# A minibinder on the strand edge of a bleomycin resistance protein

The surface covered by this binder consists of a stretch of β-strand, the loop that follows it and a neighboring patch of sheet, together offering acidic, aromatic and small side chains. It belongs to a bleomycin resistance protein from Alphaproteobacteria.

Target sequence: MTEHYSVHPVLPVTDMQRSLAFWSKLGFALDFADASPPEAASYAGVSRGDLVLHLQTFTDEQRGYTQTMALRIETDSVDQLYAEWESLGFITAPLEEKPWGNYEFGFYDPDNTPFFFYRETR

Starting minibinder, 82 residues: GYTLTIVAEFKGEEITLFVKLNGDEYQFVLKTKGKSTEELLQMARKYFGYYAPRINDLSPEEKEEVLASILAVFREALAEAR

Predicted structure:
């Protein structure tokens, strides 16, 4: 029997309204929030397809503990996502084939957490 | 003891549950297209489970009671909508 796991990263957020707006523009939908309206929340979840992200407000002290994490997200939808998102202006690493055999693009979320969406080169 | 109010709001193919628990307001957004009642109830349970460990003023038993109340209200609201 193959083991099955799911991972739901909890991203550090300084401004819930800004973060919810950012992920909404990227086609993520709200799943839950610990306040109404959701912009007042300290903890919320958003998702697109199988990709689930949780958002949590941190104090400045707490944010100091989260500085070096990045998310690498493998998907067959790399070209579709790039085409959808490139005109929004937030992508900082354009889609290209890397010497190590990945085909990827990248950006930072509003709180500077790095994201890379990739597939293996074909 | 705790205070609990649950309200379901229907907008097209979405149901939002507004939960007020000891003055704190939560919302769960459930996309209903193509899903059975039991699938939607399981989604609501999952969403509560993401938040429940962060509720510090309820016992584990009280959290189970709150969840049961949420699911009961949601099941009733779904039955009326369908």
């Amino acid at each position: 029997m193959t083991e099955h796991y799911s991972v739901h990263p909890v991203l550090p957020v300084t401004d819930m309204q800004r973060s919810l707006a950012f992920w909404s523009k990227l086609g993520f939908a709200l799943d839950f929030a610990d306040a109404s309206p959701p912009e007042a929340a300290s903890y919320a979840g958003v998702s697109r397809g199988d990709l689930v992200l949780h958002l949590q407000t941190f104090t400045d002290e707490q944010r100091g503990y989260t500085q070096t994490m990045a998310l690498r997200i493998e998907t067959d939808s790399v070209d579709q996502l790039y085409a959808e998102w490139e005109s929004l202006g937030f992508i900082t690493a354009p889609l290209e084939e890397k010497p190590w055999g990945n085909y990827e693009f990248g950006f930072y979320d509003p709180d500077n957490t790095p994201f890379f969406f990739y597939r293996e080169t074909r | 003891g705790y205070t609990l109010t649950i309200v379901a709001e229907f907008k097209g193919e979405e149901i939002t549950l507004f939960v007020k628990l000891n003055g704190d307001e939560y919302q769960f957004v459930l996309k209903t297209k193509g899903k059975s009642t039991e699938e939607l109830l399981q989604m609501a349970r999952k969403y509560f489970g993401y938040y429940a460990p962060r509720i510090n003023d309820l016992s584990p038993e009280e959290k189970e009671e709150v969840l049961a109340s949420i699911l009961a209200v949601f099941r009733e609201a779904l039955a009326e909508a369908r």

All structures here are modeled, and all effects on binding are computed estimates that no experiment has tested. Each variant is built on the template, meaning the best design so far, and compared with it. Edits carry forward only when a variant becomes the new template.

## The binder's sheet and first helix

Incorporating F18H and Y47A is predicted to reduce affinity. The edits put a more polar ring in the binder's second strand and remove a ring from its first helix. Neither the starting design nor this variant can be placed reliably on the target, so contacts cannot explain the loss.

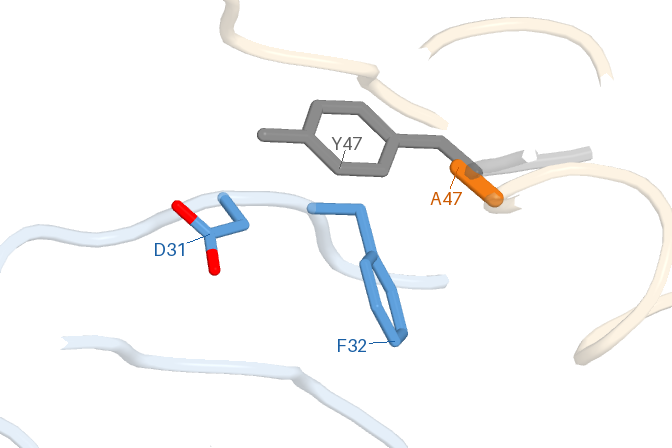
The Y47A edit near target Asp31 and Phe32, with the old side chain in gray, the new one in orange and target residues in blue. Each close-up shows one of several predicted models, with close polar atoms joined by dashes; the description keeps to bonds found in a majority of the models.

E25D with Y50H: a worse predicted binder. An acidic side chain in the third strand shortens by one carbon, and a helix tyrosine becomes a smaller histidine. The binding arrangement remains uncertain, and the two effects cannot be separated.

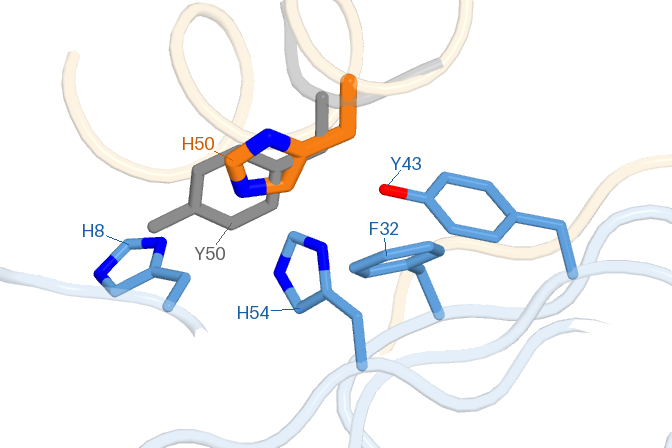
The Y50H edit with target His8, Phe32, Tyr43 and His54.

Carrying F28K, the binder is predicted to bind less well than the template. Again there are no dependable contacts to compare. Replacing a hydrophobic ring in the third strand with a flexible, charged chain may cost packing, either within the binder or against the target.

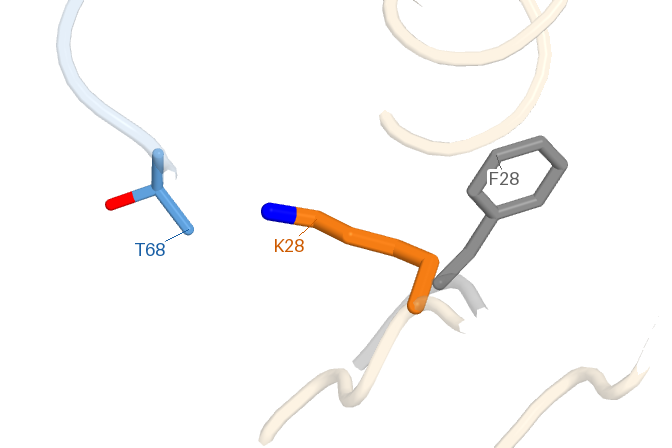
The F28K edit near target Thr68, with the old binder superimposed on the new pose.

Relative to the template, E25F with V29R makes the modeled interaction weaker. The third strand loses an acid to an aromatic ring and a small hydrophobic residue to a long cation. The complex is still poorly defined, leaving the cause open.

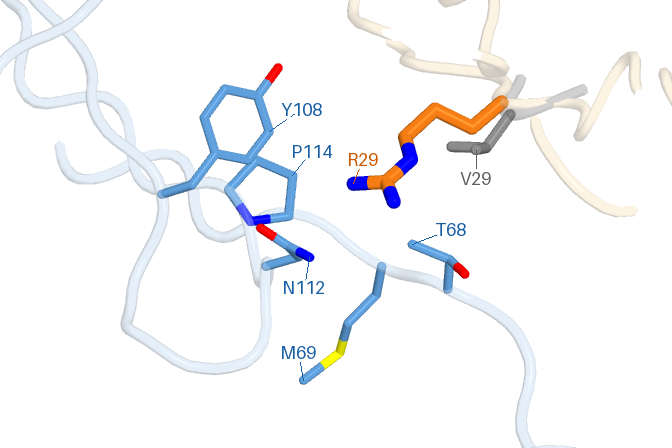
The V29R edit with target Thr68, Met69, Tyr108, Asn112 and Pro114, the old binder overlaid on the new pose.

R54K is expected to leave the strength of the complex about unchanged. This helix edit conserves a positive charge, but with neither design settling into a clear position, it says little about what the side chain does.

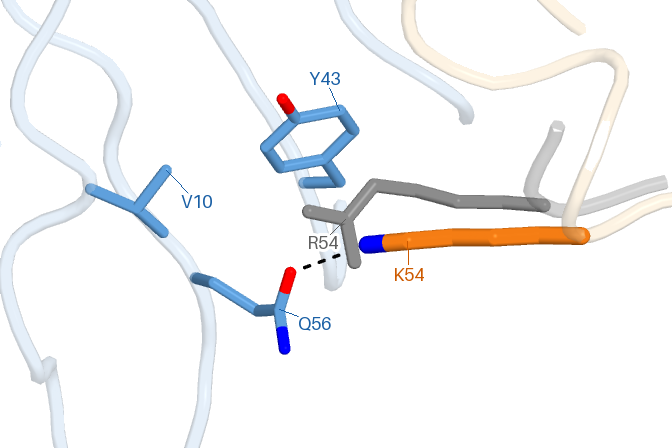
The R54K edit with target Val10, Tyr43 and Gln56.

## The third strand and the target loop

Incorporating Q27I is predicted to boost affinity, and this variant becomes the template. Where the glutamine design has no reliable placement, binder Ile27 forms a backbone hydrogen bond with the backbone of target Ala33 and rests against target Ala35, Ser36 and Pro38.

Isoleucine branches at its β-carbon, which favors an extended strand, and its hydrocarbon surface suits alanine and proline. It plausibly both holds the backbone ready for pairing and covers a small, largely nonpolar patch.

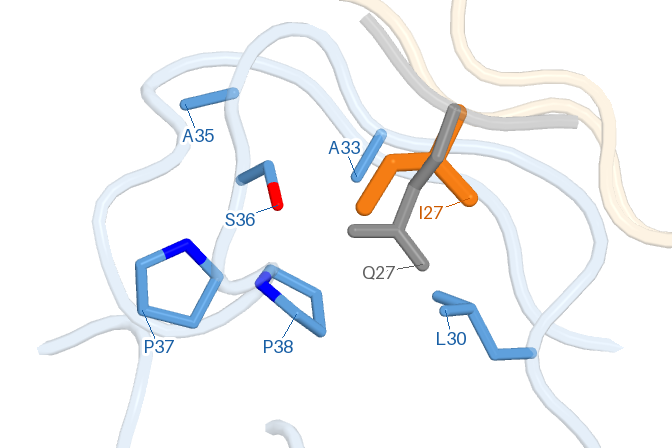
The Q27I edit with target Leu30, Ala33, Ala35, Ser36, Pro37 and Pro38.

I27R: a worse binder by prediction. The defined contacts of binder Ile27 give way to an uncertain complex. Arginine, like the original glutamine, is polar and lacks a β-branch, which supports the idea that this site prefers a compact hydrophobic group.

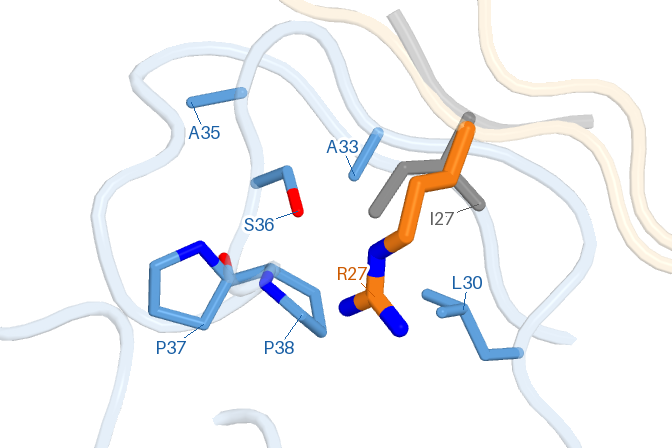
The I27R variant laid onto the template's pose, near target Ala33, Ala35, Ser36 and Pro38.

With E25Y, the binder is greatly impaired in predicted binding compared with the template. Binder Glu25 pairs its backbone with that of target Ala35 and touches target Ser36, whereas the tyrosine variant cannot be positioned with confidence. Tyrosine has the same backbone groups, so the difficulty probably lies in its bulk or the loss of charge.

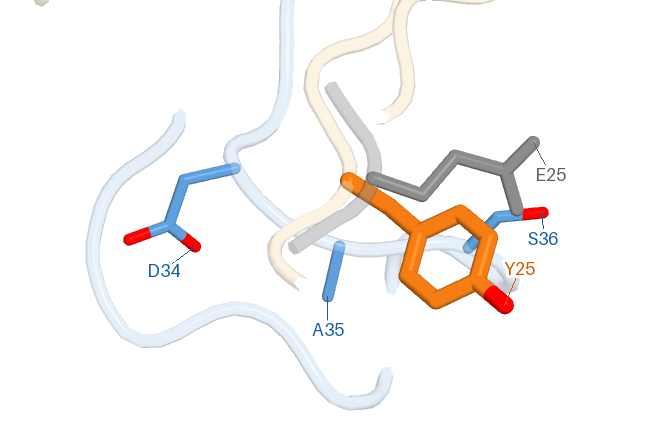
The E25Y variant overlaid on the template's pose, beside target Asp34, Ala35 and Ser36.

## The helix face and the adjoining strand

Relative to the template, Y47K with R54A makes the computed interaction weaker. Binder Tyr47 lies against target Asp31 and hydrogen-bonds to it, while binder Arg54 lies against target Tyr43 and hydrogen-bonds to target Gln56. With both replaced, no dependable arrangement remains. Alanine lacks the reach of arginine, but either edit could be responsible.

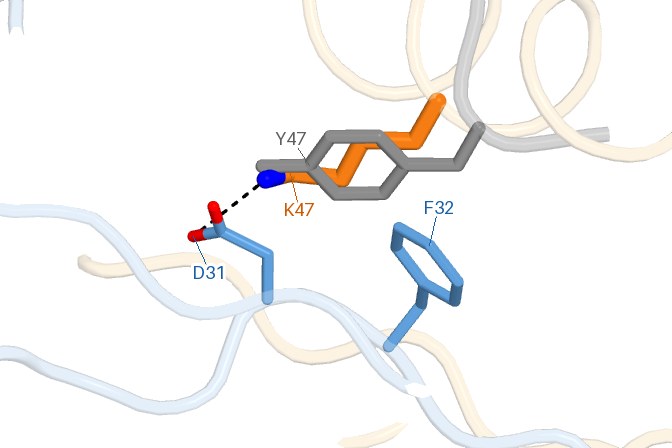
The Y47K edit of the double variant, with target Asp31 and Phe32.

Y50N is expected to leave the complex about as stable as before. Binder Tyr50 hydrogen-bonds to target His8 and contacts His8, Phe32 and His54; asparagine instead touches target Phe32 and Tyr43. Meanwhile, binder Tyr47 and Tyr51 gain contact with Phe32, and Tyr51 gains a hydrogen bond to the backbone of target Ala33. These adjustments may offset the missing ring. The template keeps Tyr50.

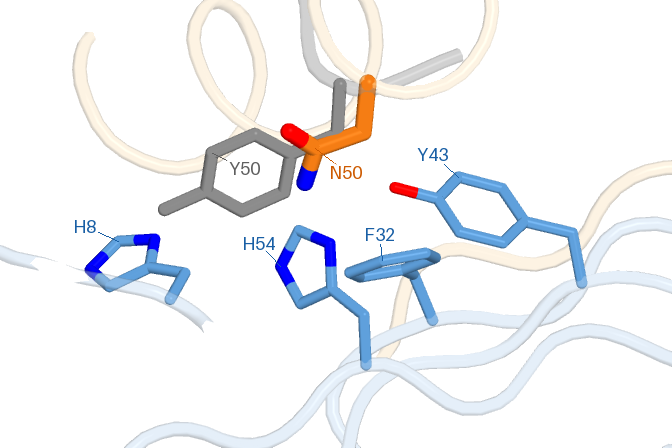
The Y50N edit with target His8, Phe32, Tyr43 and His54.

Incorporating I27N is predicted to lower affinity. The binder's backbone pairing with target Ala33 and its fit against the loop can no longer be established. Asparagine is close to isoleucine in size but is polar and a poor strand former, so compactness alone appears insufficient here.

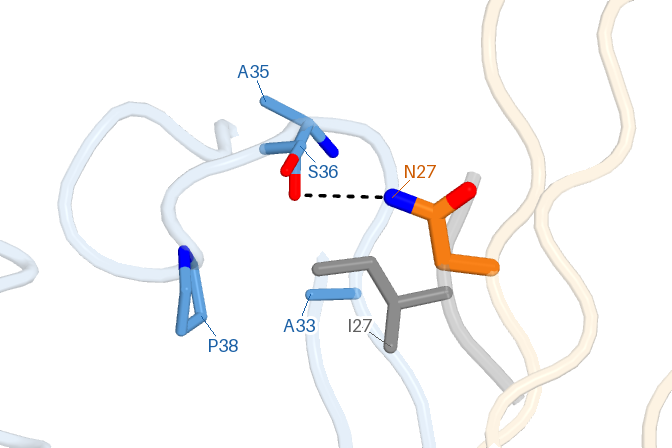
The I27N edit with target Ala33, Ala35, Ser36 and Pro38.

E25T with Y50H: essentially no change in predicted binding, and neither edit is kept. Binder Thr25 preserves the backbone bond to target Ala35 and the contact with Ser36. Binder His50 still meets target Phe32 and His54 but loses His8, while binder Tyr47 gains contact with Phe32. As with Y50N, the hydrogen bond to His8 seems dispensable, although opposing effects of the two edits could cancel.

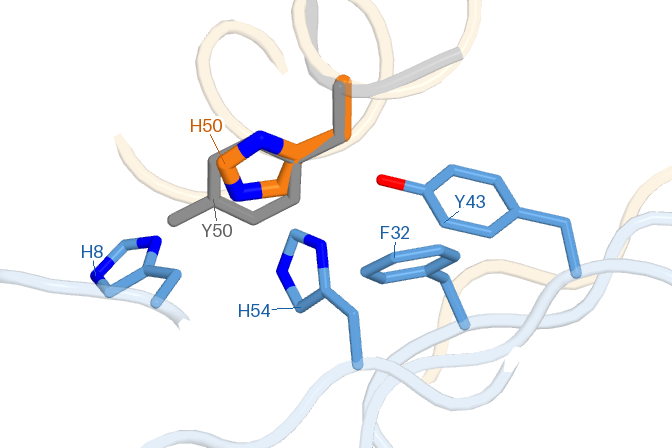
The Y50H edit, made alongside E25T, with target His8, Phe32, Tyr43 and His54.

Carrying Y47K alone, the binder is modeled as binding less well than the template. The hydrogen bond and packing between binder Tyr47 and target Asp31 give way to an unresolved interface. Lysine might seem a natural partner for aspartate, but charge apparently cannot replace the shape and surface of the ring. This agrees with both earlier variants that remove Tyr47.

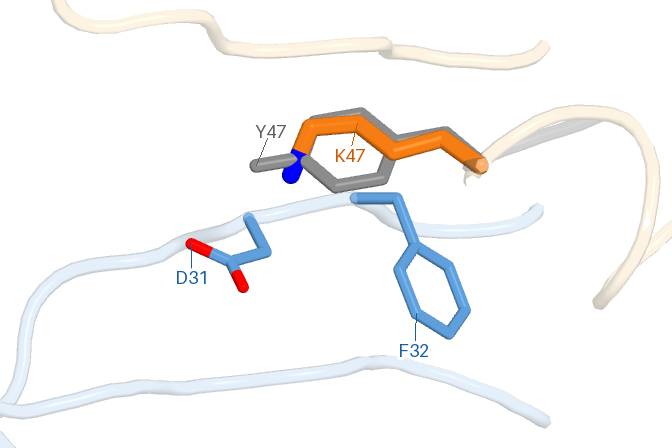
The single Y47K edit with target Asp31 and Phe32.

## Along the paired strands

Relative to the template, E25D makes the predicted interaction much stronger. The variant becomes the template, now carrying Q27I and E25D. Binder Asp25 retains the backbone bond to target Ala35 and the contact with Ser36, and now also nestles against Ala35. On the helix, binder Tyr47 and Tyr51 gain contact with target Phe32, binder Tyr50 trades packing against target His8 for Tyr43, and Tyr47 loses its hydrogen bond to target Asp31.

A shorter acid may fit the loop more closely and let the helix settle differently, though these modest shifts do not fully explain so large a gain. The same edit fares worse earlier, alongside Y50H and without Ile27, suggesting that its value depends on the surrounding sequence.

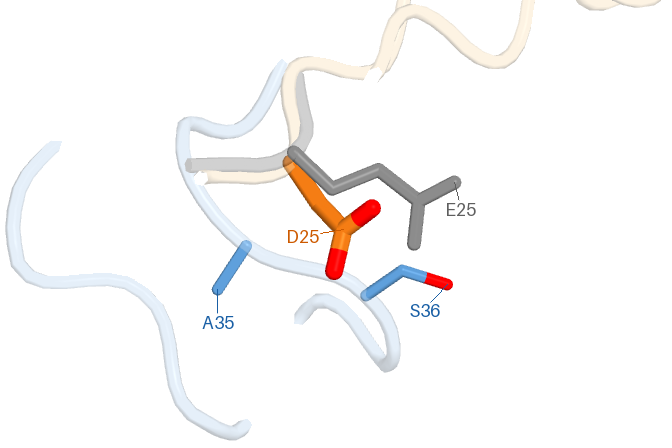
The E25D edit with target Ala35 and Ser36.

Y26W is expected to weaken the complex greatly. Both the old and the new ring lie against target Asp34, and the only contact lost is between binder Tyr50 and target Tyr43. The contacts do not account for a loss of this size; the larger indole may simply be harder to accommodate.

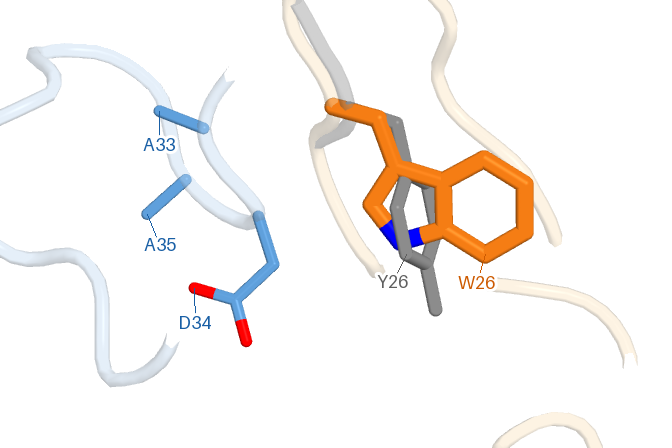
The Y26W edit with target Ala33, Asp34 and Ala35.

Incorporating I27Y and K31W is predicted to reduce affinity sharply. In the template, Ile27 fits against the target loop, while Lys31 hydrogen-bonds to the backbone of target Leu30 and forms a salt bridge with target Asp31. The variant has no trustworthy placement. Tyrosine may crowd the loop, and tryptophan cannot form the salt bridge, but the share of each is unknown.

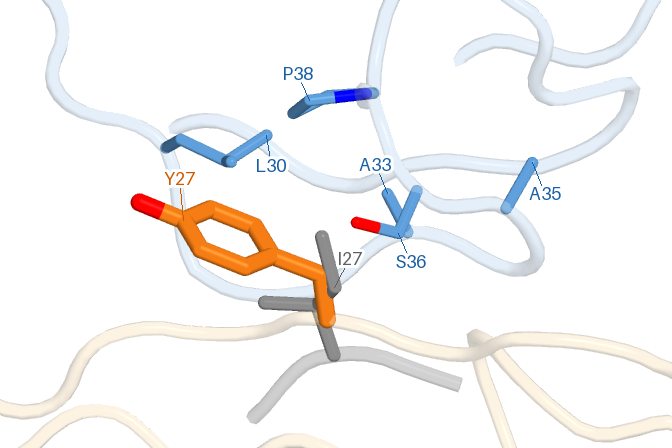
The I27Y edit near target Leu30, Ala33, Ala35, Ser36 and Pro38, with the variant laid onto the template's pose.

D24K: a better predicted binder, and the edit joins Q27I and E25D in the template. Binder Asp24 makes no persistent contact with the target. Lys24 reaches target Asp34, lying against it, forming a salt bridge with its carboxylate and hydrogen-bonding to its backbone. Reversing the charge likely helps by giving this acid a partner where a like charge stood before.

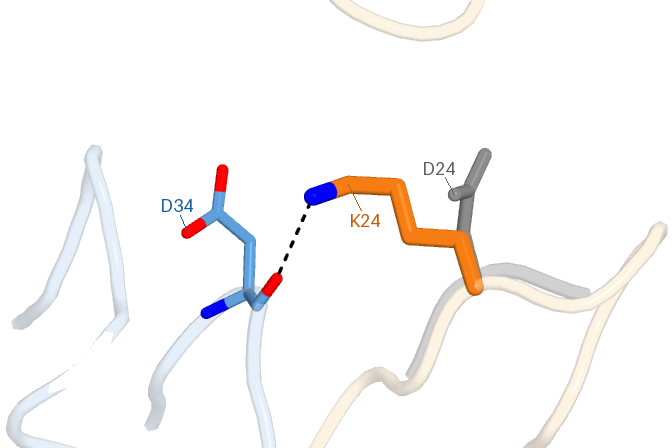
The D24K edit with target Asp34.

## Around target Asp31 and Phe32

Carrying Y51M, the binder is about equal to the template in predicted binding, so the edit is not retained. Binder Tyr51 contacts target Phe32, Ala33 and Asp34 and hydrogen-bonds to the Ala33 backbone. Methionine keeps only the Phe32 and Asp34 contacts, and binder Tyr50 loses touch with target Tyr43. A nonpolar side chain that reaches Phe32 appears to be enough at this position.

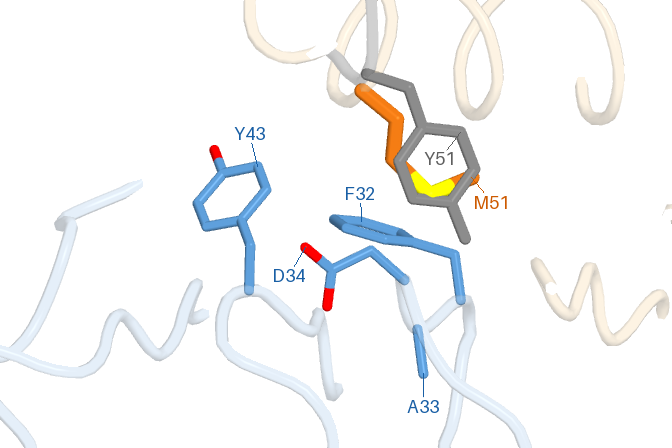
The Y51M edit with target Phe32, Ala33, Asp34 and Tyr43.

Relative to the template, K31R with Y51V makes the modeled interaction stronger, and both edits are kept. Binder Arg31 repeats lysine's hydrogen bond to the backbone of target Leu30 and its salt bridge with target Asp31. Binder Val51 gives up tyrosine's contacts with target Ala33 and Asp34 and touches only Phe32. Binder Phe28 now reaches Phe32 too, while binder Tyr50 again loses target Tyr43.

The smaller valine may let the binder close around Phe32, or arginine's broad guanidinium group may engage the acid more favorably. Neither edit is tested alone, so the gain belongs to the pair.

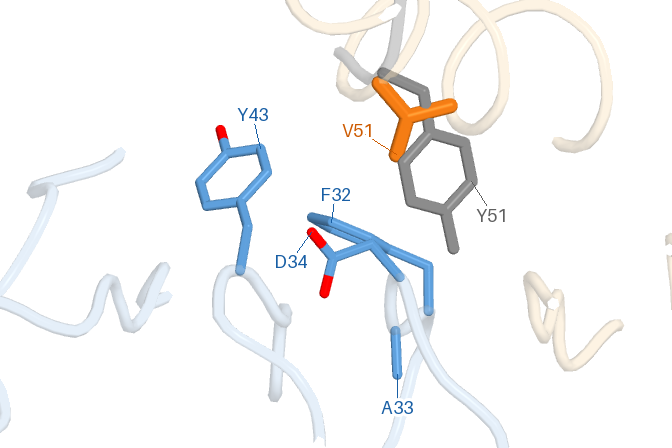
The Y51V edit with target Phe32, Ala33, Asp34 and Tyr43.

## The interface as a whole

The best design overall carries D24K, E25D, Q27I, K31R and Y51V. Its interface is modeled with confidence, and it is predicted to bind far better than the starting design.

Final sequence: GYTLTIVAEFKGEEITLFVKLNGKDYIFVLRTKGKSTEELLQMARKYFGYVAPRINDLSPEEKEEVLASILAVFREALAEAR

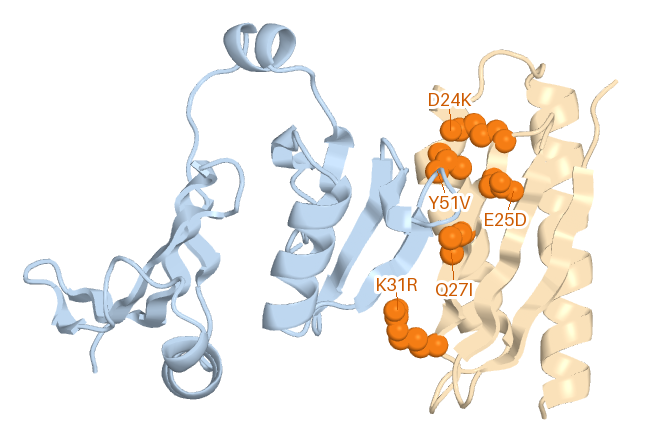
The final complex, with the target in pale blue, the binder in pale orange and side chains that differ from the start as orange spheres.

The predictions favor a binder that extends the target's sheet, with the backbones of binder Asp25, Ile27 and Val29 pairing with target Ala35, Ala33 and Asp31, respectively. Binder position 27 does best with hydrophobic, β-branched isoleucine, and position 25, once that isoleucine is present, with a short acid. Between them, Tyr26 rests on target Asp34. Positive side chains flank this segment, with binder Lys24 meeting target Asp34 and binder Arg31 meeting target Asp31.

The models also favor nonpolar packing around target Phe32, supplied by binder Phe28, Tyr47, Tyr50 and Val51. Position 47 does best as tyrosine, which in the final design also hydrogen-bonds to target Asp31, whereas positions 50 and 51 tolerate smaller residues. Binder Arg54 extends the interface to target Tyr43 and Gln56, though its own contribution is unresolved.

The predictions argue against polar or charged residues at binder position 27, aromatic rings at 25, tryptophan at 26 and lysine at 28 or 47. They favor compact side chains against the target loop, and positive charge that reaches the target's acids without displacing a useful aromatic ring.